The target was a HypC/HybG/HupF family hydrogenase formation chaperone from the Patescibacteria group.

Target sequence: MCLTIPHKIIRLNDQVAIVKTAKQGEKQVSVAALSDLKIGDWVLVNANIAVQKIDAAEAKEINKMLI

Starting antibody Fv (VH and VL, each numbered sequentially): VH: QVQLVQSGAEVKKPGSSVKVSCKASGGTFGYYDDGWVRQAPGQGLEWVGSVIPLLGLANYARKFQGRVTITADKSSNIAYMELTSLRFEDTAVYYCARWGYRDSDDDDDDELDYEEVWGQGTTVTVSS VL: QSALTQPPSASGSPGQSVTISCTGTYNNIGRFSTVSWYQQHAGKVPKLMIFETSRRPSGVPDRFSGSKSGNTASLTVSGLQAEDEADYYCSSLDASLLAWVFGGGTKLTVL

Structure prediction before any mutation:
Amino acid sequence: MCLTIPHKIIRLNDQVAIVKTAKQGEKQVSVAALSDLKIGDWVLVNANIAVQKIDAAEAKEINKMLI
Amino acid sequence: QVQLVQSGAEVKKPGSSVKVSCKASGGTFGYYDDGWVRQAPGQGLEWVGSVIPLLGLANYARKFQGRVTITADKSSNIAYMELTSLRFEDTAVYYCARWGYRDSDDDDDDELDYEEVWGQGTTVTVSS
Amino acid sequence: QSALTQPPSASGSPGQSVTISCTGTYNNIGRFSTVSWYQQHAGKVPKLMIFETSRRPSGVPDRFSGSKSGNTASLTVSGLQAEDEADYYCSSLDASLLAWVFGGGTKLTVL
Repeated sequence: MCLTIPHKIIRLNDQVAIVKTAKQGEKQVSVAALSDLKIGDWVLVNANIAVQKIDAAEAKEINKMLI
Repeated sequence: QVQLVQSGAEVKKPGSSVKVSCKASGGTFGYYDDGWVRQAPGQGLEWVGSVIPLLGLANYARKFQGRVTITADKSSNIAYMELTSLRFEDTAVYYCARWGYRDSDDDDDDELDYEEVWGQGTTVTVSS
Repeated sequence: QSALTQPPSASGSPGQSVTISCTGTYNNIGRFSTVSWYQQHAGKVPKLMIFETSRRPSGVPDRFSGSKSGNTASLTVSGLQAEDEADYYCSSLDASLLAWVFGGGTKLTVL
């Protein structure tokens, strides 16, 4: 299995986002399963698939546990 | 080391529900997922769904959507899977699993080891 | 039925190597490096042997190795031992199903 980790959207189109974490540089993920996303939003990513939008406060709390 | 212990075997009638528990002990994960996988008799493995216990956020395989609820009680360290409207084809062993990263045992700072642990399985039999 | 195709059986003699294949599509194995391999002895719980296509969890011997090429992942067991006799399942994330998918399993026999 693979852990679901919050990523911040830094570039976006309808199918794909470029995202980043606190620990890693940029990577490309599929956002085809989500709608109403914008740059600066946080998404939960499993491997290279964004599965759910998450609040920035929740993402920050999780990121503290991953550092 | 984390260990996952599941509730005991269940025999159910079609149309009823079952709730399987999965208690973690013997270690710590900071941030983790709890998942559920089943295995019908003589068959392979099938993903049912998972939950992020910290957030209470669940995701389900499409075939179970609407019949399954996966939850976690972080304070008791117990995850649950409830399957409703049981059918004969739901007869299977149901496994819980937990995966995440934790600190390395070799004292390296900032190094995280991936760990995945499975429960012993819970046999659910659906019969008239 | 299984989204990932494995041979139903494989065999080898003690000390030899055996390779088990797992064939999917672009939407799973081809697209992601999320292949896991599980060992299951009869009547026992599955045990993770390989994750992220080629990585071993702590405590898994280095005679177990994983790789992929295109839409096909492979588990290689070298220095085959009697206790390696088990069922082996591959898994991968699938982008079309938004789900984890498993192979049908391979029964490995040590002769």

All structures were modelled, and effects on binding were predicted from those models rather than measured.

The first variant combined VH Trp99 to Ile with VL Trp100 to Val. Both tryptophans had packed against target Met1 and Cys2, and VH Trp99 also touched Leu3 and hydrogen-bonded to the Cys2 backbone. The variant was a poorer predicted binder. It could not be placed confidently, perhaps because the smaller side chains left the target's N-terminus unsupported.

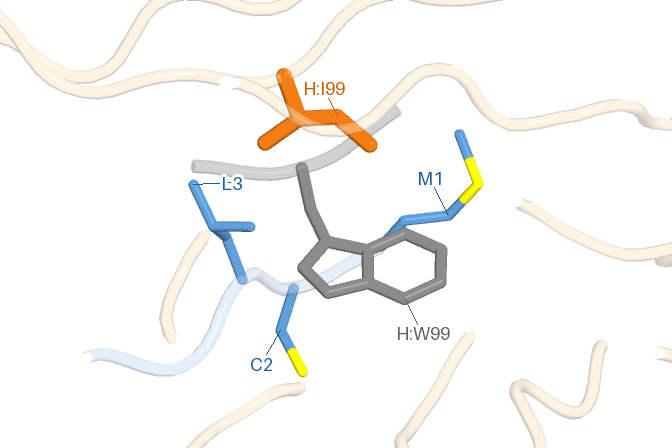
VH Trp99 to Ile (old side chain gray, new orange) beside target Met1, Cys2 and Leu3 (blue). Dashes in these pictures mark polar contacts in a single prediction; the text goes by what most predictions agree on, which may be fewer bonds.

VL Phe32 to His was paired with VL Leu93 to Phe. Phe32 had rested against target Asn48 and Ile49, and Leu93 against Asn46. This gave a better predicted binder, which became the parent sequence. His32 met target Ala47, Phe93 spanned Asn46, Ala47, Ile49 and Val51, and VL Arg31 gained a hydrogen bond to Ser30. Either mutation may have helped the loops settle.

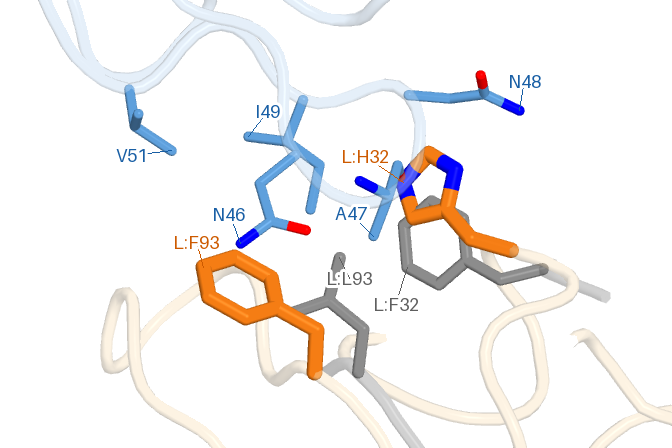
VL Leu93 to Phe and Phe32 to His, with target Asn46 to Ile49 and Val51.

VH Leu112, in CDR-H3, only grazed target Leu66 and was mutated to Lys. The result, a far better predicted binder, was carried forward. Lys112 hydrogen-bonded to the target Met65 backbone. A flexible, positive side chain plausibly suited the exposed carbonyls at this helix end.

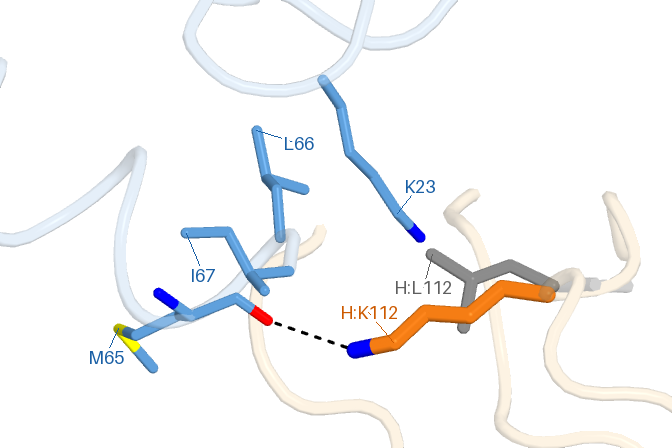
VH Leu112 to Lys, with target Lys23, Met65, Leu66 and Ile67.

VH Gly100 to Pro altered a residue in marginal contact with target Leu3. The variant was a far poorer predicted binder. No reliable pose emerged, and proline's rigid backbone may have distorted CDR-H3 beside VH Trp99.

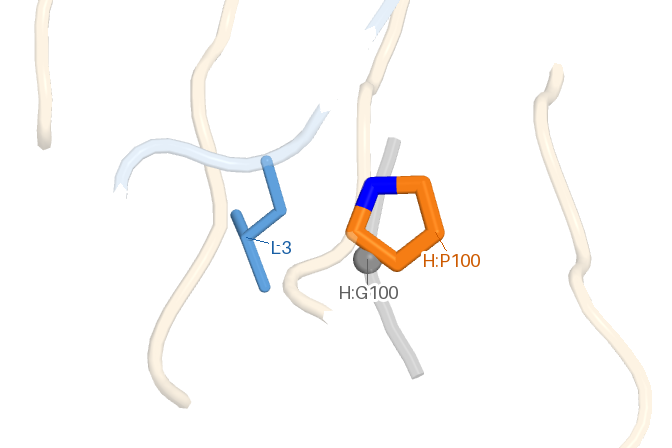
VH Gly100 to Pro near target Leu3, with the variant overlaid on the parent's pose.

VL His32, whose backbone hydrogen-bonded to target Asn48, was returned to Phe. A far poorer predicted binder resulted. Phe32 packed on target Ala47 and Ile49, while backbone hydrogen bonds from VH Lys112 to Met65 and VL Tyr38 to Met1 disappeared. The larger, nonpolar ring probably shifted the whole interface.

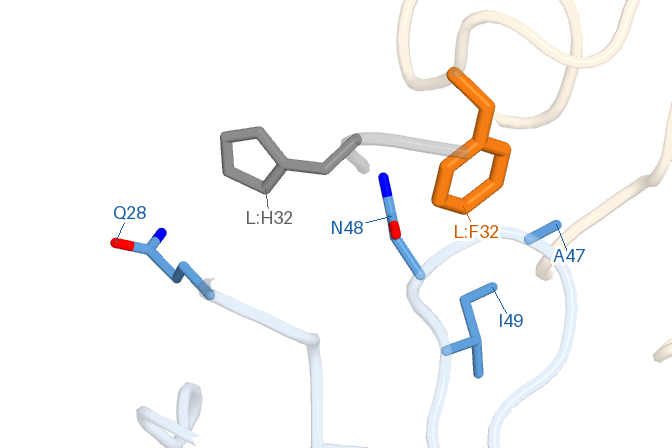
VL His32 to Phe, with target Gln28, Ala47, Asn48 and Ile49.

VH Tyr114 to Met replaced a hydrogen-bond partner of the target Met1 backbone. This was a poorer predicted binder. Met114 scarcely reached Met1, and VH Lys112 lost its bond to target Met65. New VL hydrogen bonds to target Gln28 and Ala47 apparently did not compensate for the missing hydroxyl.

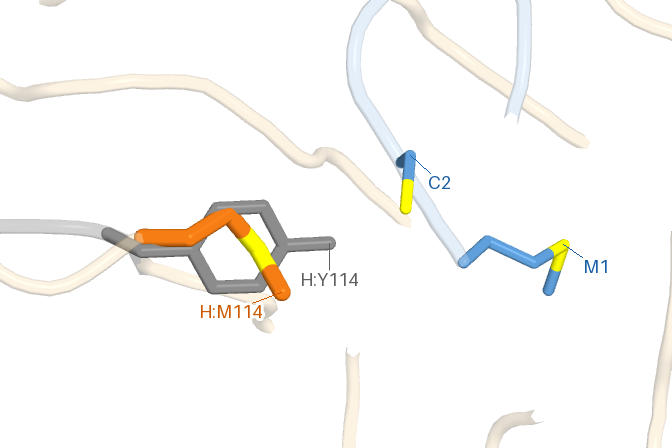
VH Tyr114 to Met, with target Met1 and Cys2.

VH Ile52 to Thr accompanied VL Thr34 to Asp. Ile52 had packed on target Thr4, and Thr34 had brushed Ala47. The pair made a poorer predicted binder. Thr52 largely withdrew from Thr4, and Asp34 lay against target Cys2 and Ala47. Lost packing or a charge beside nonpolar residues could have been responsible.

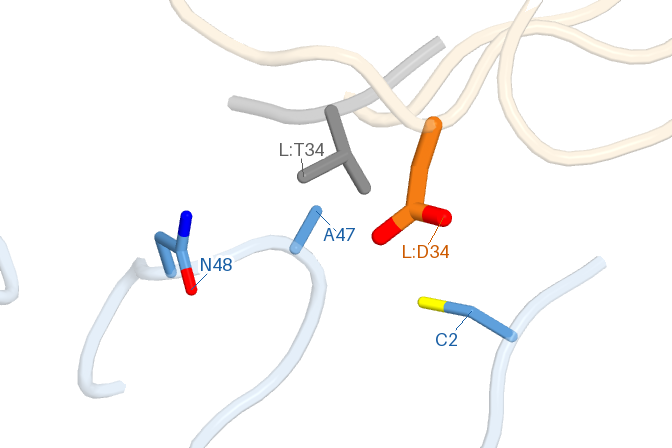
VL Thr34 to Asp, with target Cys2, Ala47 and Asn48.

VH Tyr31 to Phe was tested with VL Thr34 to Asn. Tyr31 had packed on target Leu3, Thr4, Ile62, Met65 and Leu66 and hydrogen-bonded to the Thr4 backbone, whereas Thr34 lightly touched Ala47. The variant was a far poorer predicted binder, with an uncertain pose. Loss of the tyrosine hydroxyl was a plausible cause, but was not isolated.

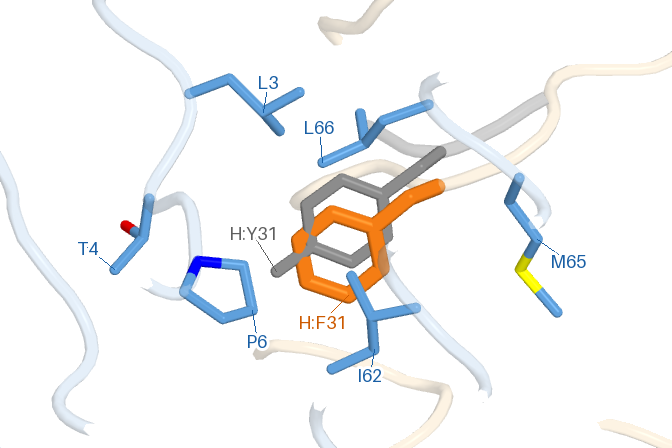
VH Tyr31 to Phe, with target Leu3, Thr4, Ile62, Met65 and Leu66.

VL Phe93 to Leu was combined with VL Trp100 to Asp. Phe93 had covered target Asn46, Ala47 and Ile49, and Trp100 had covered Met1 and Cys2. The variant was a better predicted binder and became the parent sequence. Leu93 retained Asn46 and Ile49, Asp100 retained Met1, and VL His32 and Leu98 gained packing on target Gln28 and Val51, respectively, although VH Lys112 lost its Met65 bond. Smaller side chains may have let VL settle differently, or the carboxylate may have suited the target's free amino terminus.

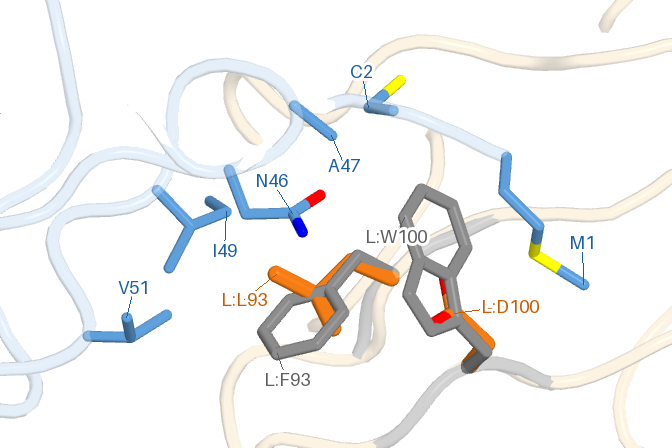
VL Phe93 to Leu and Trp100 to Asp, with target Met1, Cys2, Asn46, Ala47 and Ile49.

VH Tyr101 to Val was joined by VL His32 to Arg. Tyr101 had packed on target Leu3, while His32 touched Gln28 and Val29 and hydrogen-bonded to Gln28 and Asn48. Together they yielded a poorer predicted binder. Arg32 preserved the histidine's contacts but Val101 hardly reached Leu3, making the lost aromatic packing the likelier cause.

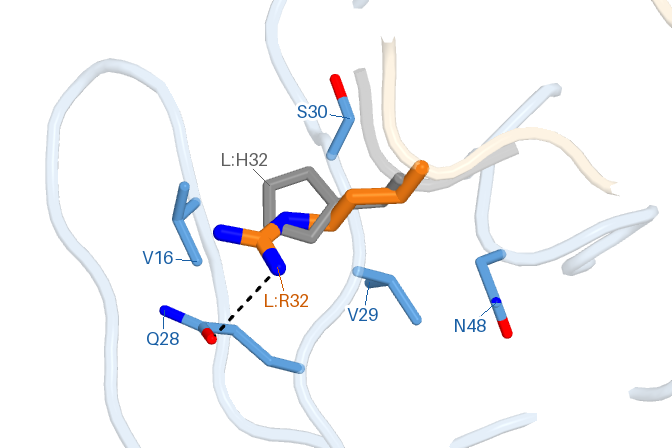
VL His32 to Arg, with target Gln28, Val29, Ser30 and Asn48.

VL His32 to Val, made alone, altered the same partner of target Gln28, Val29 and Asn48. The variant was a comparable predicted binder and was not adopted. Val32 packed on target Ile49, and the backbones of VL Arg31 and Ser33 took over bonding to Asn48. The loop apparently accommodated valine more readily than phenylalanine.

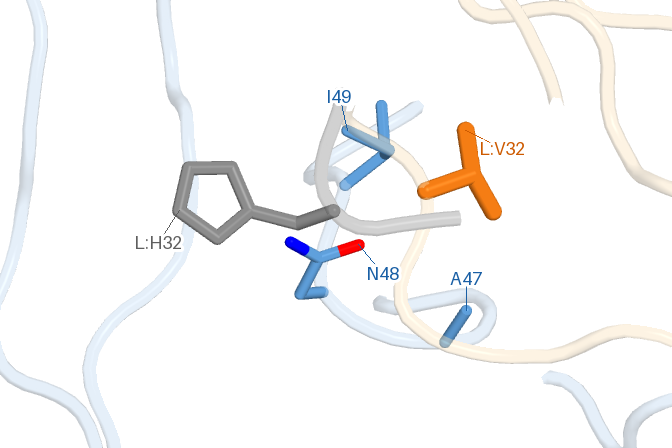
VL His32 to Val, with target Ala47, Asn48 and Ile49 and the parent overlaid on the new pose.

VH Tyr32 to Gln and VH Tyr114 to Arg changed a residue skimming target Leu3 and one bonded to the Met1 backbone. This produced a far poorer predicted binder. Gln32 still skimmed Leu3, Arg114 only brushed target Ile5, and VH Trp99 lost its bond to Cys2. The grip on the target's N-terminus seemed to have loosened.

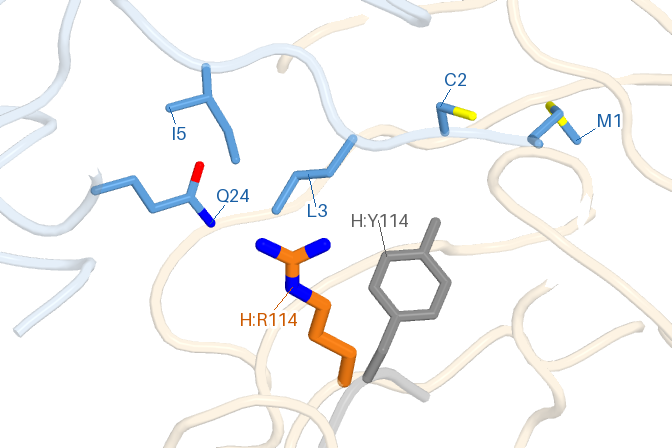
VH Tyr114 to Arg, with target Met1, Cys2, Leu3 and Ile5.

VH Tyr114 to His was made alongside VL Thr34 to Ile. Tyr114 had bonded to target Met1, and Thr34 had packed on Ala47 with a backbone-to-backbone hydrogen bond. The outcome was a far poorer predicted binder. His114, probably too short, barely met Met1, while Ile34 touched target Cys2 and Ala47 without the backbone bond.

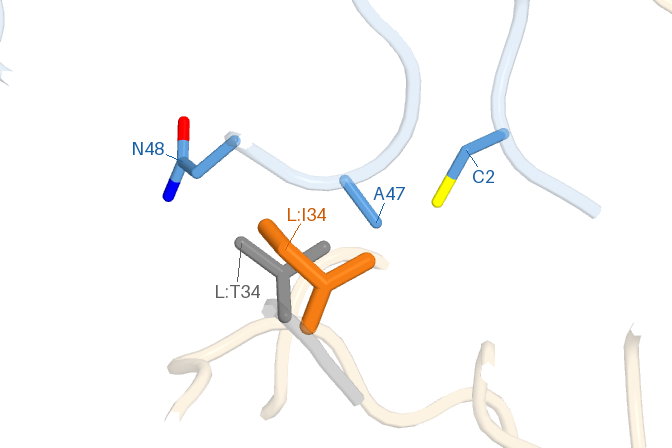
VL Thr34 to Ile, with target Cys2, Ala47 and Asn48.

VL Thr34 to Asn and VL Asp100 to Phe replaced residues contacting target Ala47 and Met1, respectively. The variant proved a far poorer predicted binder. Both new side chains also reached target Cys2, but the Ala47 backbone bond vanished and VL His32 lost its Gln28 packing and Asn48 bond. Crowding near Cys2 may have displaced CDR-L1.

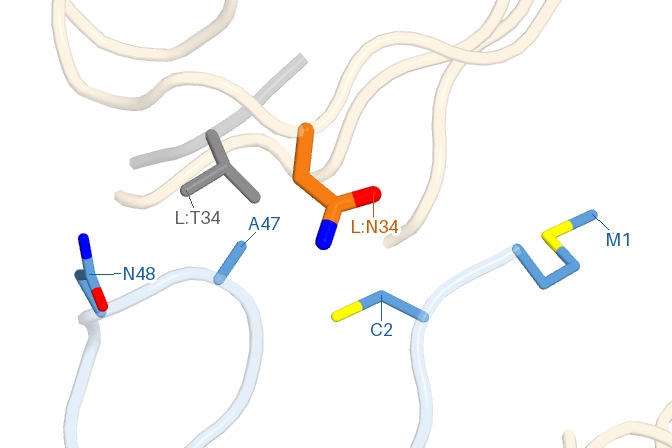
VL Thr34 to Asn, with target Met1, Cys2, Ala47 and Asn48.

VH Leu57 to Ser was paired with VL Ser33 to Trp. Leu57 had lain loosely near target Leu44 and Gln52, and Ser33 had packed on Ile49. They gave a far poorer predicted binder. Ser57 hydrogen-bonded to Gln52, but Trp33 found no stable partner and VL packing on target Gln28 and Val51 was lost, suggesting that the indole did not fit.

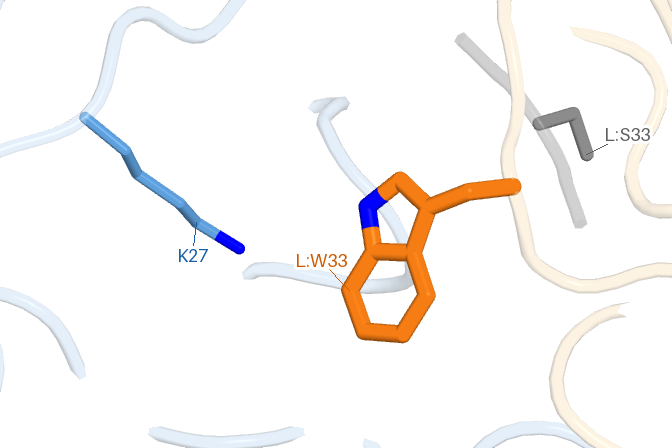
VL Ser33 to Trp near target Lys27, with the parent overlaid on the new pose.

VH Gly30, which grazed target Met65, was mutated to Asp. The variant was neither a better nor a poorer predicted binder, and the parent sequence was kept. Asp30 remained peripheral. VH Lys112 regained its bond to Met65, so that particular bond appeared to matter little.

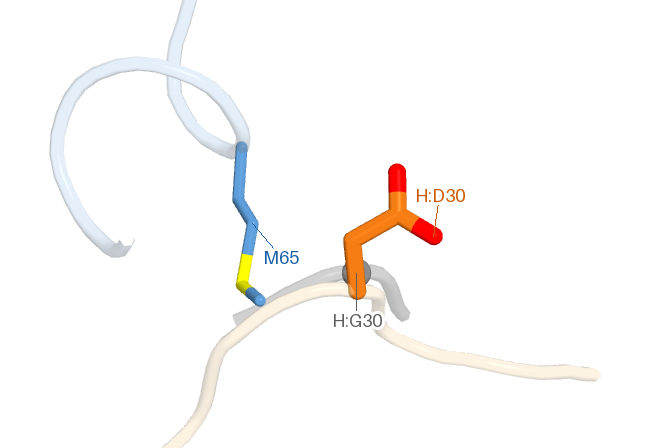
VH Gly30 to Asp, with target Met65.

VH Tyr31 and VH Asp33 were each mutated to Met. Tyr31 had bridged the target's N-terminal segment and C-terminal helix, while Asp33 packed on Leu3 and hydrogen-bonded to the backbone and side chain of Thr4. This was a far poorer predicted binder. Its placement was unreliable, plausibly because methionine could not reproduce the bonds to Thr4.

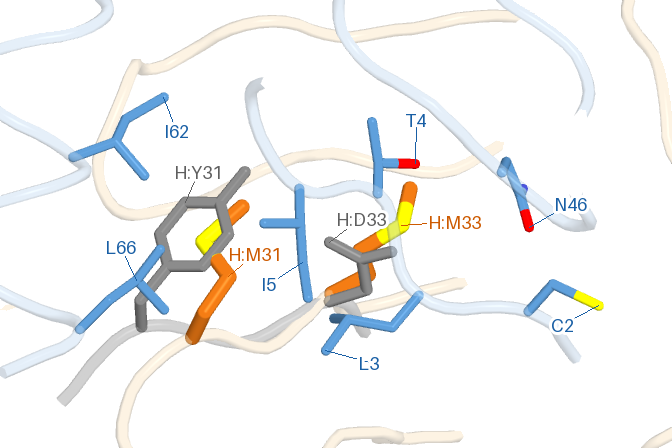
VH Tyr31 to Met and Asp33 to Met, with target Leu3, Thr4, Ile62 and Leu66.

VH Tyr31 to Arg was combined with VH Gly100 to Pro, changing the same bridging tyrosine and the glycine beside target Leu3. A far poorer predicted binder emerged, without a dependable pose. Proline alone had been disruptive in an earlier parent sequence, so the contribution of arginine was unclear.

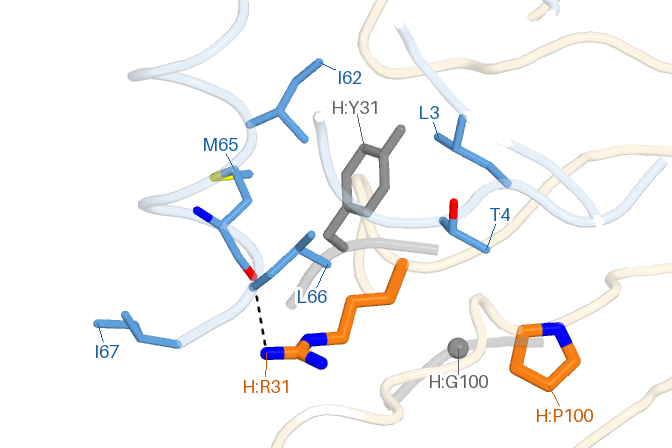
VH Tyr31 to Arg and Gly100 to Pro, with target Leu3, Thr4, Ile62, Met65 and Leu66.

The best design carried VH Leu112 to Lys, VL Phe32 to His and VL Trp100 to Asp. It was a far better predicted binder than the starting Fv, with a confidently modelled interface in which VH Lys112 bonded to the target Ile67 backbone.

Final sequence: VH: QVQLVQSGAEVKKPGSSVKVSCKASGGTFGYYDDGWVRQAPGQGLEWVGSVIPLLGLANYARKFQGRVTITADKSSNIAYMELTSLRFEDTAVYYCARWGYRDSDDDDDDEKDYEEVWGQGTTVTVSS VL: QSALTQPPSASGSPGQSVTISCTGTYNNIGRHSTVSWYQQHAGKVPKLMIFETSRRPSGVPDRFSGSKSGNTASLTVSGLQAEDEADYYCSSLDASLLADVFGGGTKLTVL

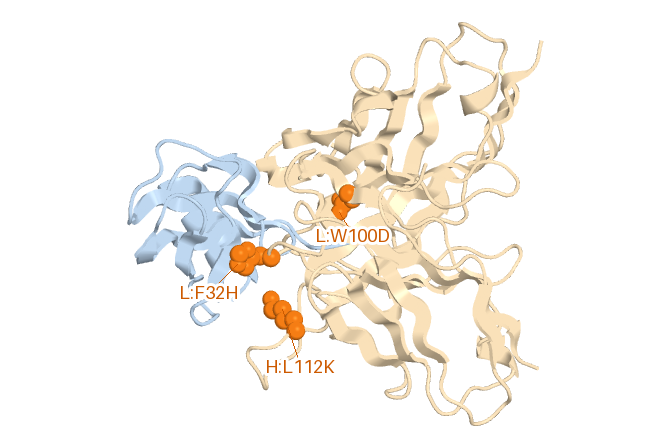
The final complex, with the target pale blue, the binder pale orange and side chains differing from the start as orange spheres.

Overall, the predictions favored enclosing target Met1 to Thr4 with aromatic side chains and hydrogen-bonding groups: VH Trp99 and Tyr101 on Leu3, VH Tyr114 reaching the Met1 backbone, and VH Tyr31 and Asp33 holding Thr4. VH Tyr31, Leu54 and Leu55 supplied hydrophobic packing against the target helix around Ile62, and Lys was preferred to Leu at VH 112 near its end. Against target Asn46 to Ile49, the models favored modestly sized residues, namely His or Val at VL 32, Ser33 and Thr34, with Leu93 and Asp100 as a pair. They disfavored Pro at VH 100, Phe at VL 32 and replacement of VH Tyr114. Variants that replaced VH Tyr31 or VL Thr34, or put Trp at VL 33, were also poorer predicted binders, although those mutations were never tested alone.